Reading a minibinder interface on a Streptomyces IPT/TIG domain

The binder covers a patch of strands and loops where aromatic side chains lie among charged ones. The target is an IPT/TIG domain-containing protein from Streptomyces, possibly just one domain of it, and the binder is a 64-residue miniprotein.

Target sequence: MANEGDPNPELIRLDPPSGSVDGGQQVTVHGNHLQYVVDLYFDHDAAIIKEQTATTLVAITPAHSDGVVWVHAQSNGDGYSTPLRYRYNSG

Starting binder: PSPIRAALERVRRKGPNNARANGVTPSFLRRMLAFLEEEIEESGDPDAKELYRILKAMLEELEQ

Here is the predicted structure of the unmutated complex.
Amino acid sequence: MANEGDPNPELIRLDPPSGSVDGGQQVTVHGNHLQYVVDLYFDHDAAIIKEQTATTLVAITPAHSDGVVWVHAQSNGDGYSTPLRYRYNSG
Amino acid sequence: PSPIRAALERVRRKGPNNARANGVTPSFLRRMLAFLEEEIEESGDPDAKELYRILKAMLEELEQ
């Protein structure tokens, strides 16, 4: 049976859109269908999800080297999100 | 693999002609296609081109 009910998440905006390479900062993701998110990735590193609703997801960033990375989510049933860009700033 | 390669593999596994099984709506597709257009323009990534082709066809089918 096809996995049928859960639409893929849409990531619309990150607040803030940048942060320290050290990680550990709070970012709010705005979007749609975020209640279905299981994992949120900054590049290849998982963020810690703190809160989650259909339109917002609050997460703690992982550490990462300086640069722009893709942020994307995965959801139940092999769902995948639209991606966003996040900038890591070295201190 | 890149998130684009991973998404392509998922779309192929669920059926590239089956928007419902892929959990995609016109809103999702438009947003993803816009992202892919930028990536194709910037890098020419062949996986992005292929995913774009598949998702564009899905959007066209949903809107007919």

Binder helix 1 lies against target W70, H72, D78 and Y80, a binder loop meets target N8, and helix 2 runs from target E10 past T82 and P83 to R85. Every structure and effect on binding described here comes from computational prediction, with nothing measured. Each candidate is made from and compared with the parent, the best design so far. Edits always refer to binder residues.

What happens with R20P/F28K, one edit in the loop and one in helix 2? Prediction: the pair strongly destabilizes the complex. Binder R20 has no steady contact, whereas F28 rests against target N8, P9, E10, Y80, S81 and T82. The candidate has no reliable docking arrangement. Trading that broad ring for a flexible, charged chain is a plausible cause, though proline could also distort the loop.

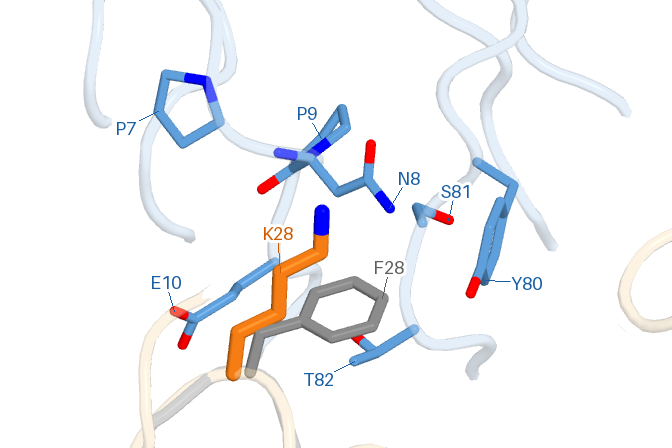
F28K overlaid on the parent's pose near target N8, E10, Y80 and T82, with the old side chain gray, the new one orange and target residues blue. In every panel, a dashed line is a polar contact in that particular model; only those that persist from model to model count as bonds in the text.

How does P3I/R31K, with an edit in each helix, compare? Prediction: it underperforms in silico. Binder P3 sits against target W70 and H72, while R31 forms a salt bridge with target E10 and leans on I12 and T82. Lysine keeps the charge but lacks arginine's flat, hydrogen-bonding tip. The new contacts are uncertain, and neither edit can be singled out.

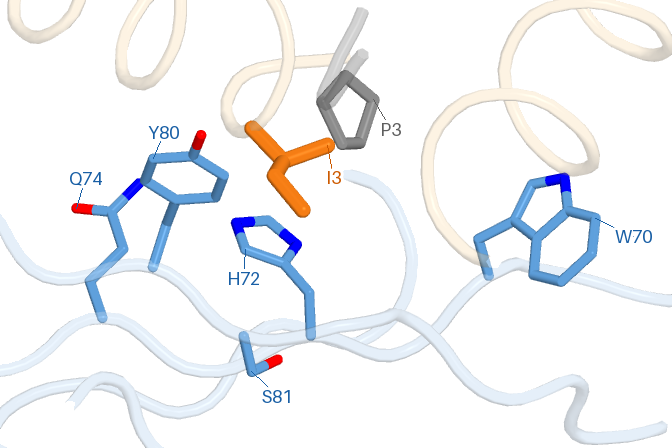
P3I beside target W70, H72 and Y80.

What does M32S do in helix 2? Prediction: the effect is strongly negative. The methionine lies against target Y80, T82 and P83, and with serine the binder finds no convincing placement. A short polar side chain probably leaves this largely nonpolar spot unfilled.

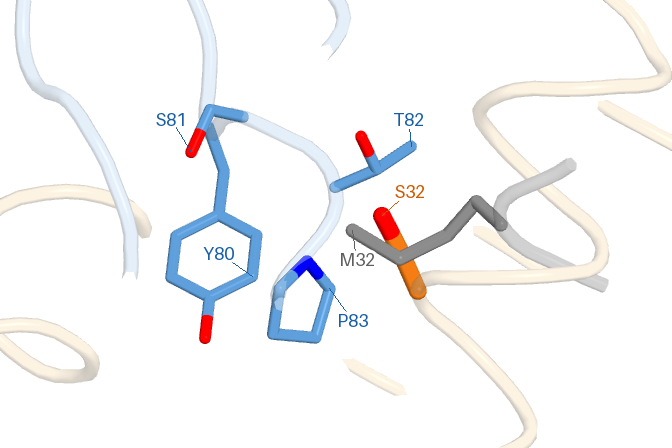
M32S with target Y80, T82 and P83.

And R31W, one position earlier? Prediction: the edit is deleterious. Tryptophan could in principle cover target I12 and T82, but it cannot reproduce the salt bridge to E10, and its bulk may fit poorly. The modelled complex leaves its contacts unresolved.

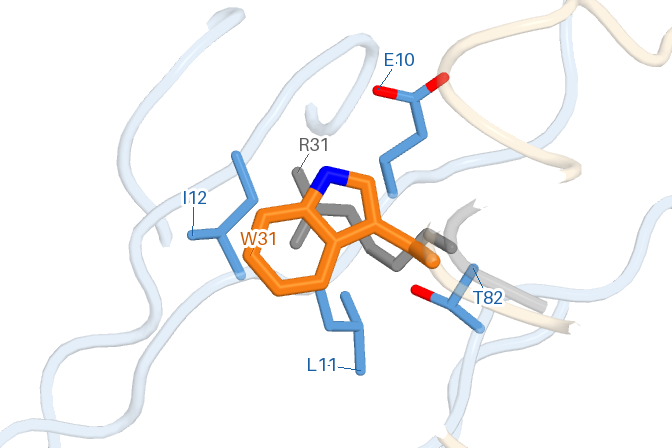
R31W near target E10, I12 and T82.

What follows from S27H, near the start of helix 2? Prediction: it destabilizes the complex by a wide margin. The serine hydrogen-bonds to target E10. Histidine can form such bonds too, but its larger ring may not match the distance and angle, and no dependable binding geometry emerges.

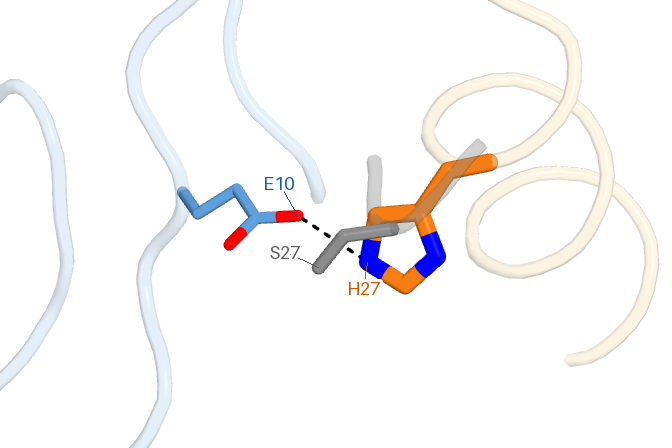
S27H next to target E10.

How does M32L fare in helix 2? Prediction: the edit is beneficial. Leucine keeps the contact with target P83 and gives up methionine's contacts with Y80 and T82, so the contacts alone do not explain the gain. Taken with the serine result, this suggests a need for nonpolar bulk, which leucine may supply with less flexibility. M32L is carried into the parent.

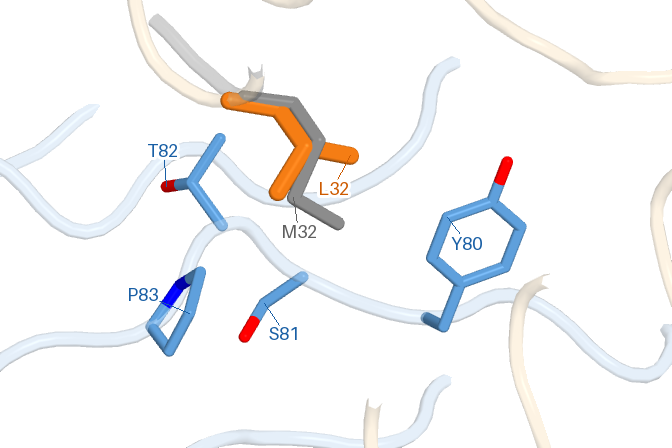
M32L among target Y80, T82 and P83.

What about R31V on this background? Prediction: it underperforms badly in silico. In this parent, binder R31 rests on target I12 and T82, although its salt bridge to E10 is not seen. Valine has much less reach and is a weaker helix former, either of which could explain why the binder no longer settles in a clear position.

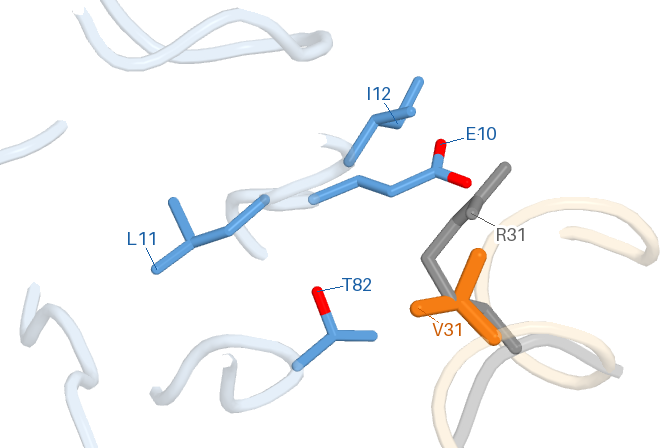
R31V facing target E10, I12 and T82.

What is the effect of F28N alone in helix 2? Prediction: strongly negative. The phenylalanine bridges the target's N8 to E10 stretch and its Y80 to T82 stretch. Asparagine is smaller and polar, so it probably cannot fill the space between them, and the candidate's placement is uncertain.

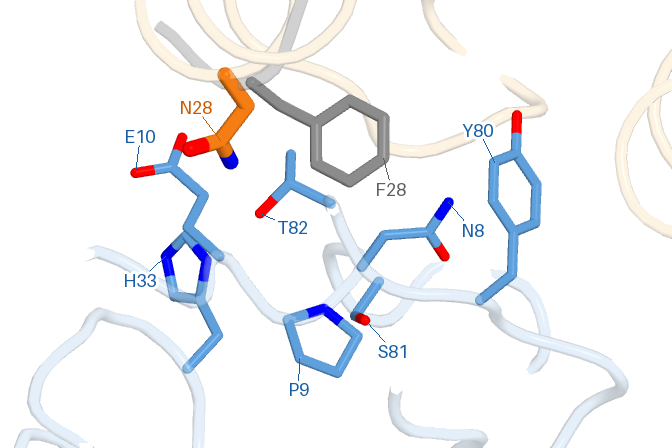
F28N superimposed on the parent's pose, with target N8, E10, Y80 and T82.

Where does F28H, a different ring at the same position, come out? Prediction: it greatly destabilizes the complex. Histidine is aromatic, but smaller and more polar than phenylalanine, and it yields no trustworthy fit against those two target stretches. A flat ring alone is apparently insufficient.

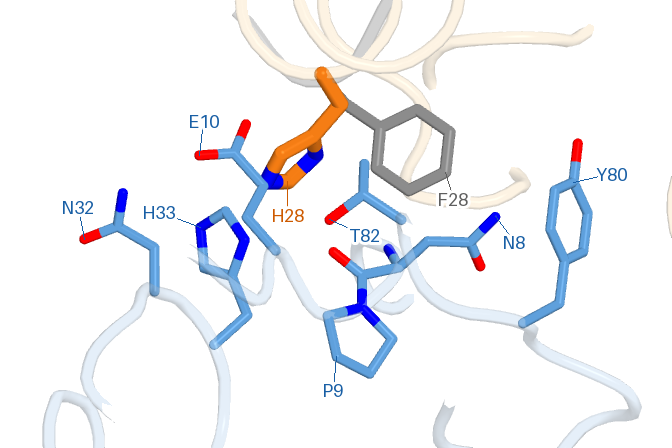
F28H laid over the parent's pose near target N8, P9, E10 and Y80.

How do the two helix 2 edits F28I/F35M behave? Prediction: together they are highly deleterious. Besides removing the ring at binder position 28, they remove the one at 35, which covers target W70, P83 and R85. Both replacements are hydrophobic, yet the docking is ill-defined. Shape may therefore matter as well as nonpolar character, although the loss cannot be divided between the edits.

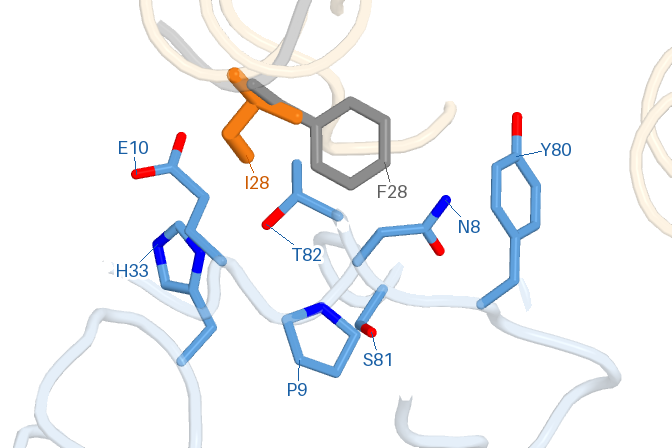
F28I set on the parent's pose beside target N8, E10, Y80 and T82.

What does P3Y do at the start of helix 1? Prediction: it strongly stabilizes the complex. Tyrosine keeps proline's contacts with target W70 and H72, extends to Y80 and P83, and hydrogen-bonds to the backbone of S81. A large ring with a polar tip seems well matched to this aromatic patch and its accessible backbone. Elsewhere, binder F35 gains a contact with target L84, binder V11 loses its contact with target Y80, and the backbone of binder F28 loses its hydrogen bond to target E10. P3Y joins M32L in the parent.

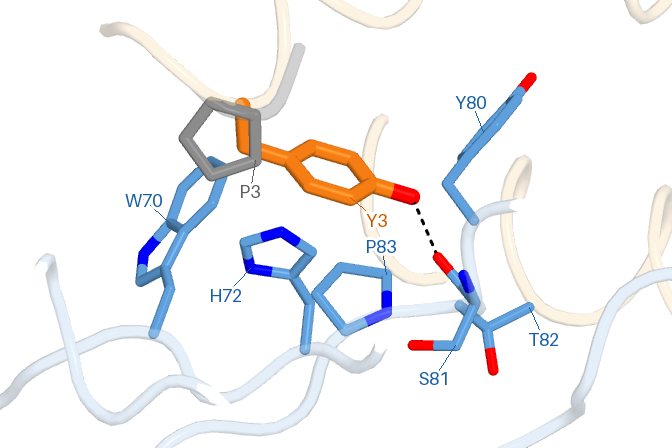
P3Y with target W70, H72, Y80, S81 and P83.

What comes of Y3N/R13Q, both in helix 1? Prediction: the effect is large and negative. Asparagine can hydrogen-bond but lacks tyrosine's reach and packing surface, while glutamine removes the charge that pairs binder R13 with target D78. Either change could account for the absence of a well-defined complex.

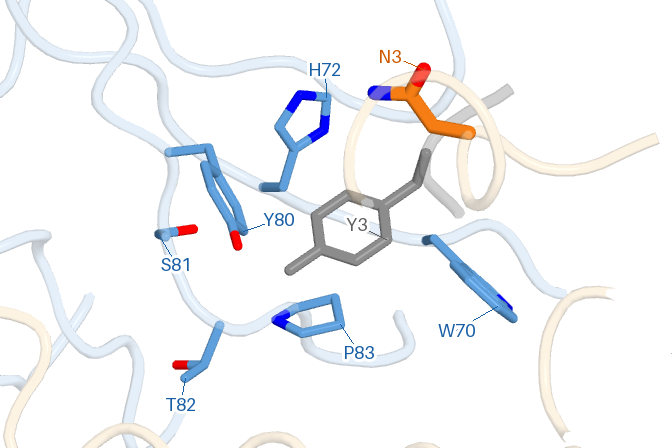
Y3N overlaid on the parent's pose, near target W70, H72, Y80 and S81.

How does A21S/V24L, in the binder's loop, compare? Prediction: it outperforms the parent in silico. Position 21 shifts from grazing target E4 to grazing G5, and the longer leucine at 24 brushes target Y80 as well as N8. Such faint contacts explain little. The loop may be better supported, but neither edit is tested alone. Both are carried forward.

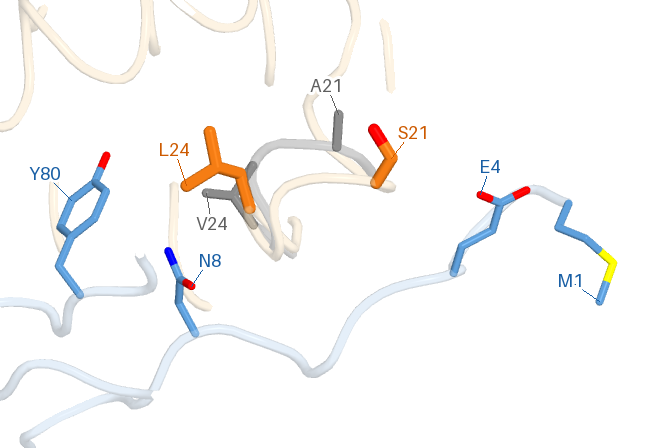
A21S and V24L near target E4, N8 and Y80.

What happens with R13L/E39K, one edit in each helix? Prediction: the complex is greatly destabilized. In the parent, binder R13 pairs with target D78, and binder E39 pairs with target R85 while resting on W70. Leucine removes the first salt bridge, and lysine brings a positive charge near R85. Both could contribute, and the candidate cannot be positioned with any certainty.

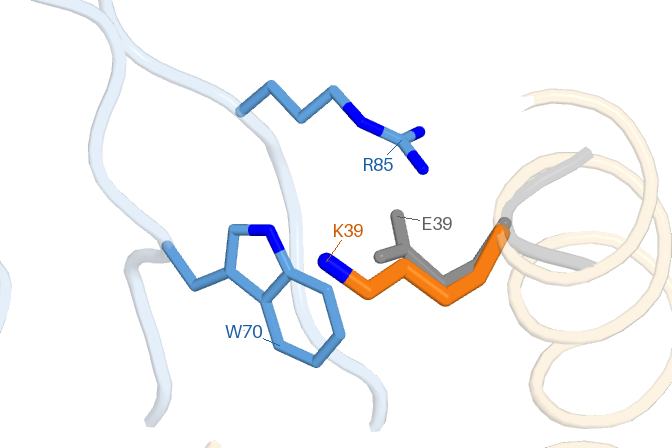
E39K superimposed on the parent's pose, with target W70 and R85.

And Y3F/F28Q, at two aromatic positions? Prediction: the combination is highly deleterious. Phenylalanine at 3 keeps the ring but drops the hydroxyl, the likely partner of the target S81 backbone. Glutamine at 28 replaces the ring lying against target N8, E10, Y80, S81 and T82. No credible arrangement results. Since polar replacements at 28 fare poorly on their own, this candidate cannot show how much the hydroxyl matters.

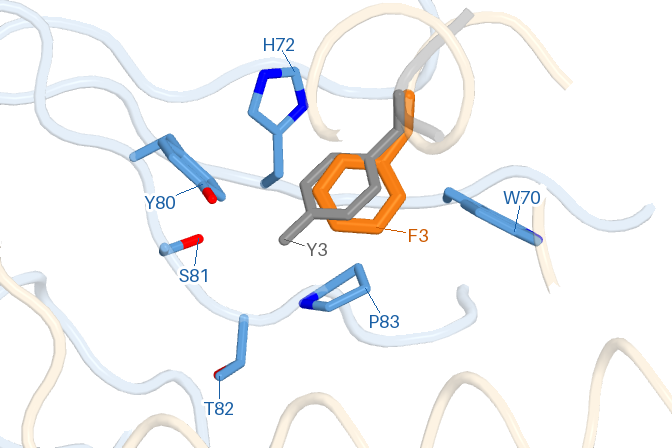
Y3F laid over the parent's pose among target W70, H72, Y80 and S81.

What does R10L do in helix 1? Prediction: it falls far below the parent in silico. Binder R10 forms a salt bridge with target D78 and lies against Y80. Leucine might supply some packing but offers the aspartate nothing, which may be why the binder's position becomes doubtful.

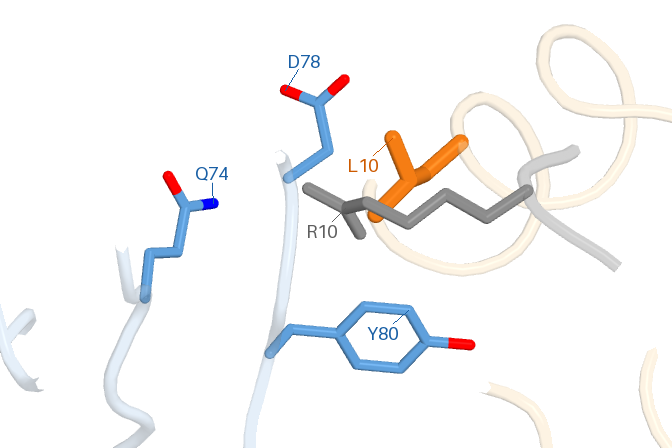
R10L beside target Q74, D78 and Y80.

The best design overall carries P3Y/A21S/V24L/M32L. It greatly outperforms the starting binder in silico, and its interface is predicted with confidence.

Final binder: PSYIRAALERVRRKGPNNARSNGLTPSFLRRLLAFLEEEIEESGDPDAKELYRILKAMLEELEQ

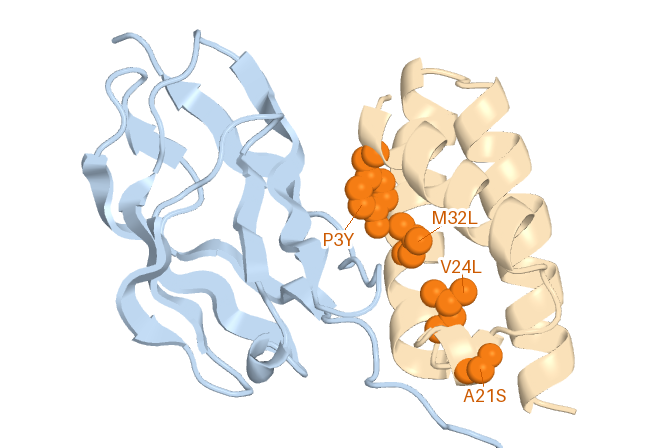
The whole final complex, with the target pale blue, the binder pale orange and side chains that differ from the start as orange spheres.

The predictions favor a binder that covers this target's ring-rich center with well-fitted aromatic and nonpolar side chains. Tyrosine at binder position 3 spans target W70, H72, Y80 and P83 and bonds to the S81 backbone. Phenylalanine at 28 bridges the target's N8 and Y80 regions, and leucine at 32 covers target P83. Phenylalanine at 35 lies over target W70 and P83 to R85, though it is never edited alone. In the loop, S21 and L24 are favored as a pair.

Around that center, the predictions favor matching polar groups and charges. Binder R10, R13 and K14 pair with target D78, binder S27 and R31 engage target E10, and binder E38 and E39 pair with target R85. Among these, single edits support keeping R10, S27 and R31. The changes to avoid are polar replacements at 28, a small polar residue at 32, a bulky ring at 27, and uncharged hydrophobic replacements for the arginines at 10 and 31. On the weaker evidence of paired edits, the predictions also disfavor removing the charge at 13 or reversing it at 39.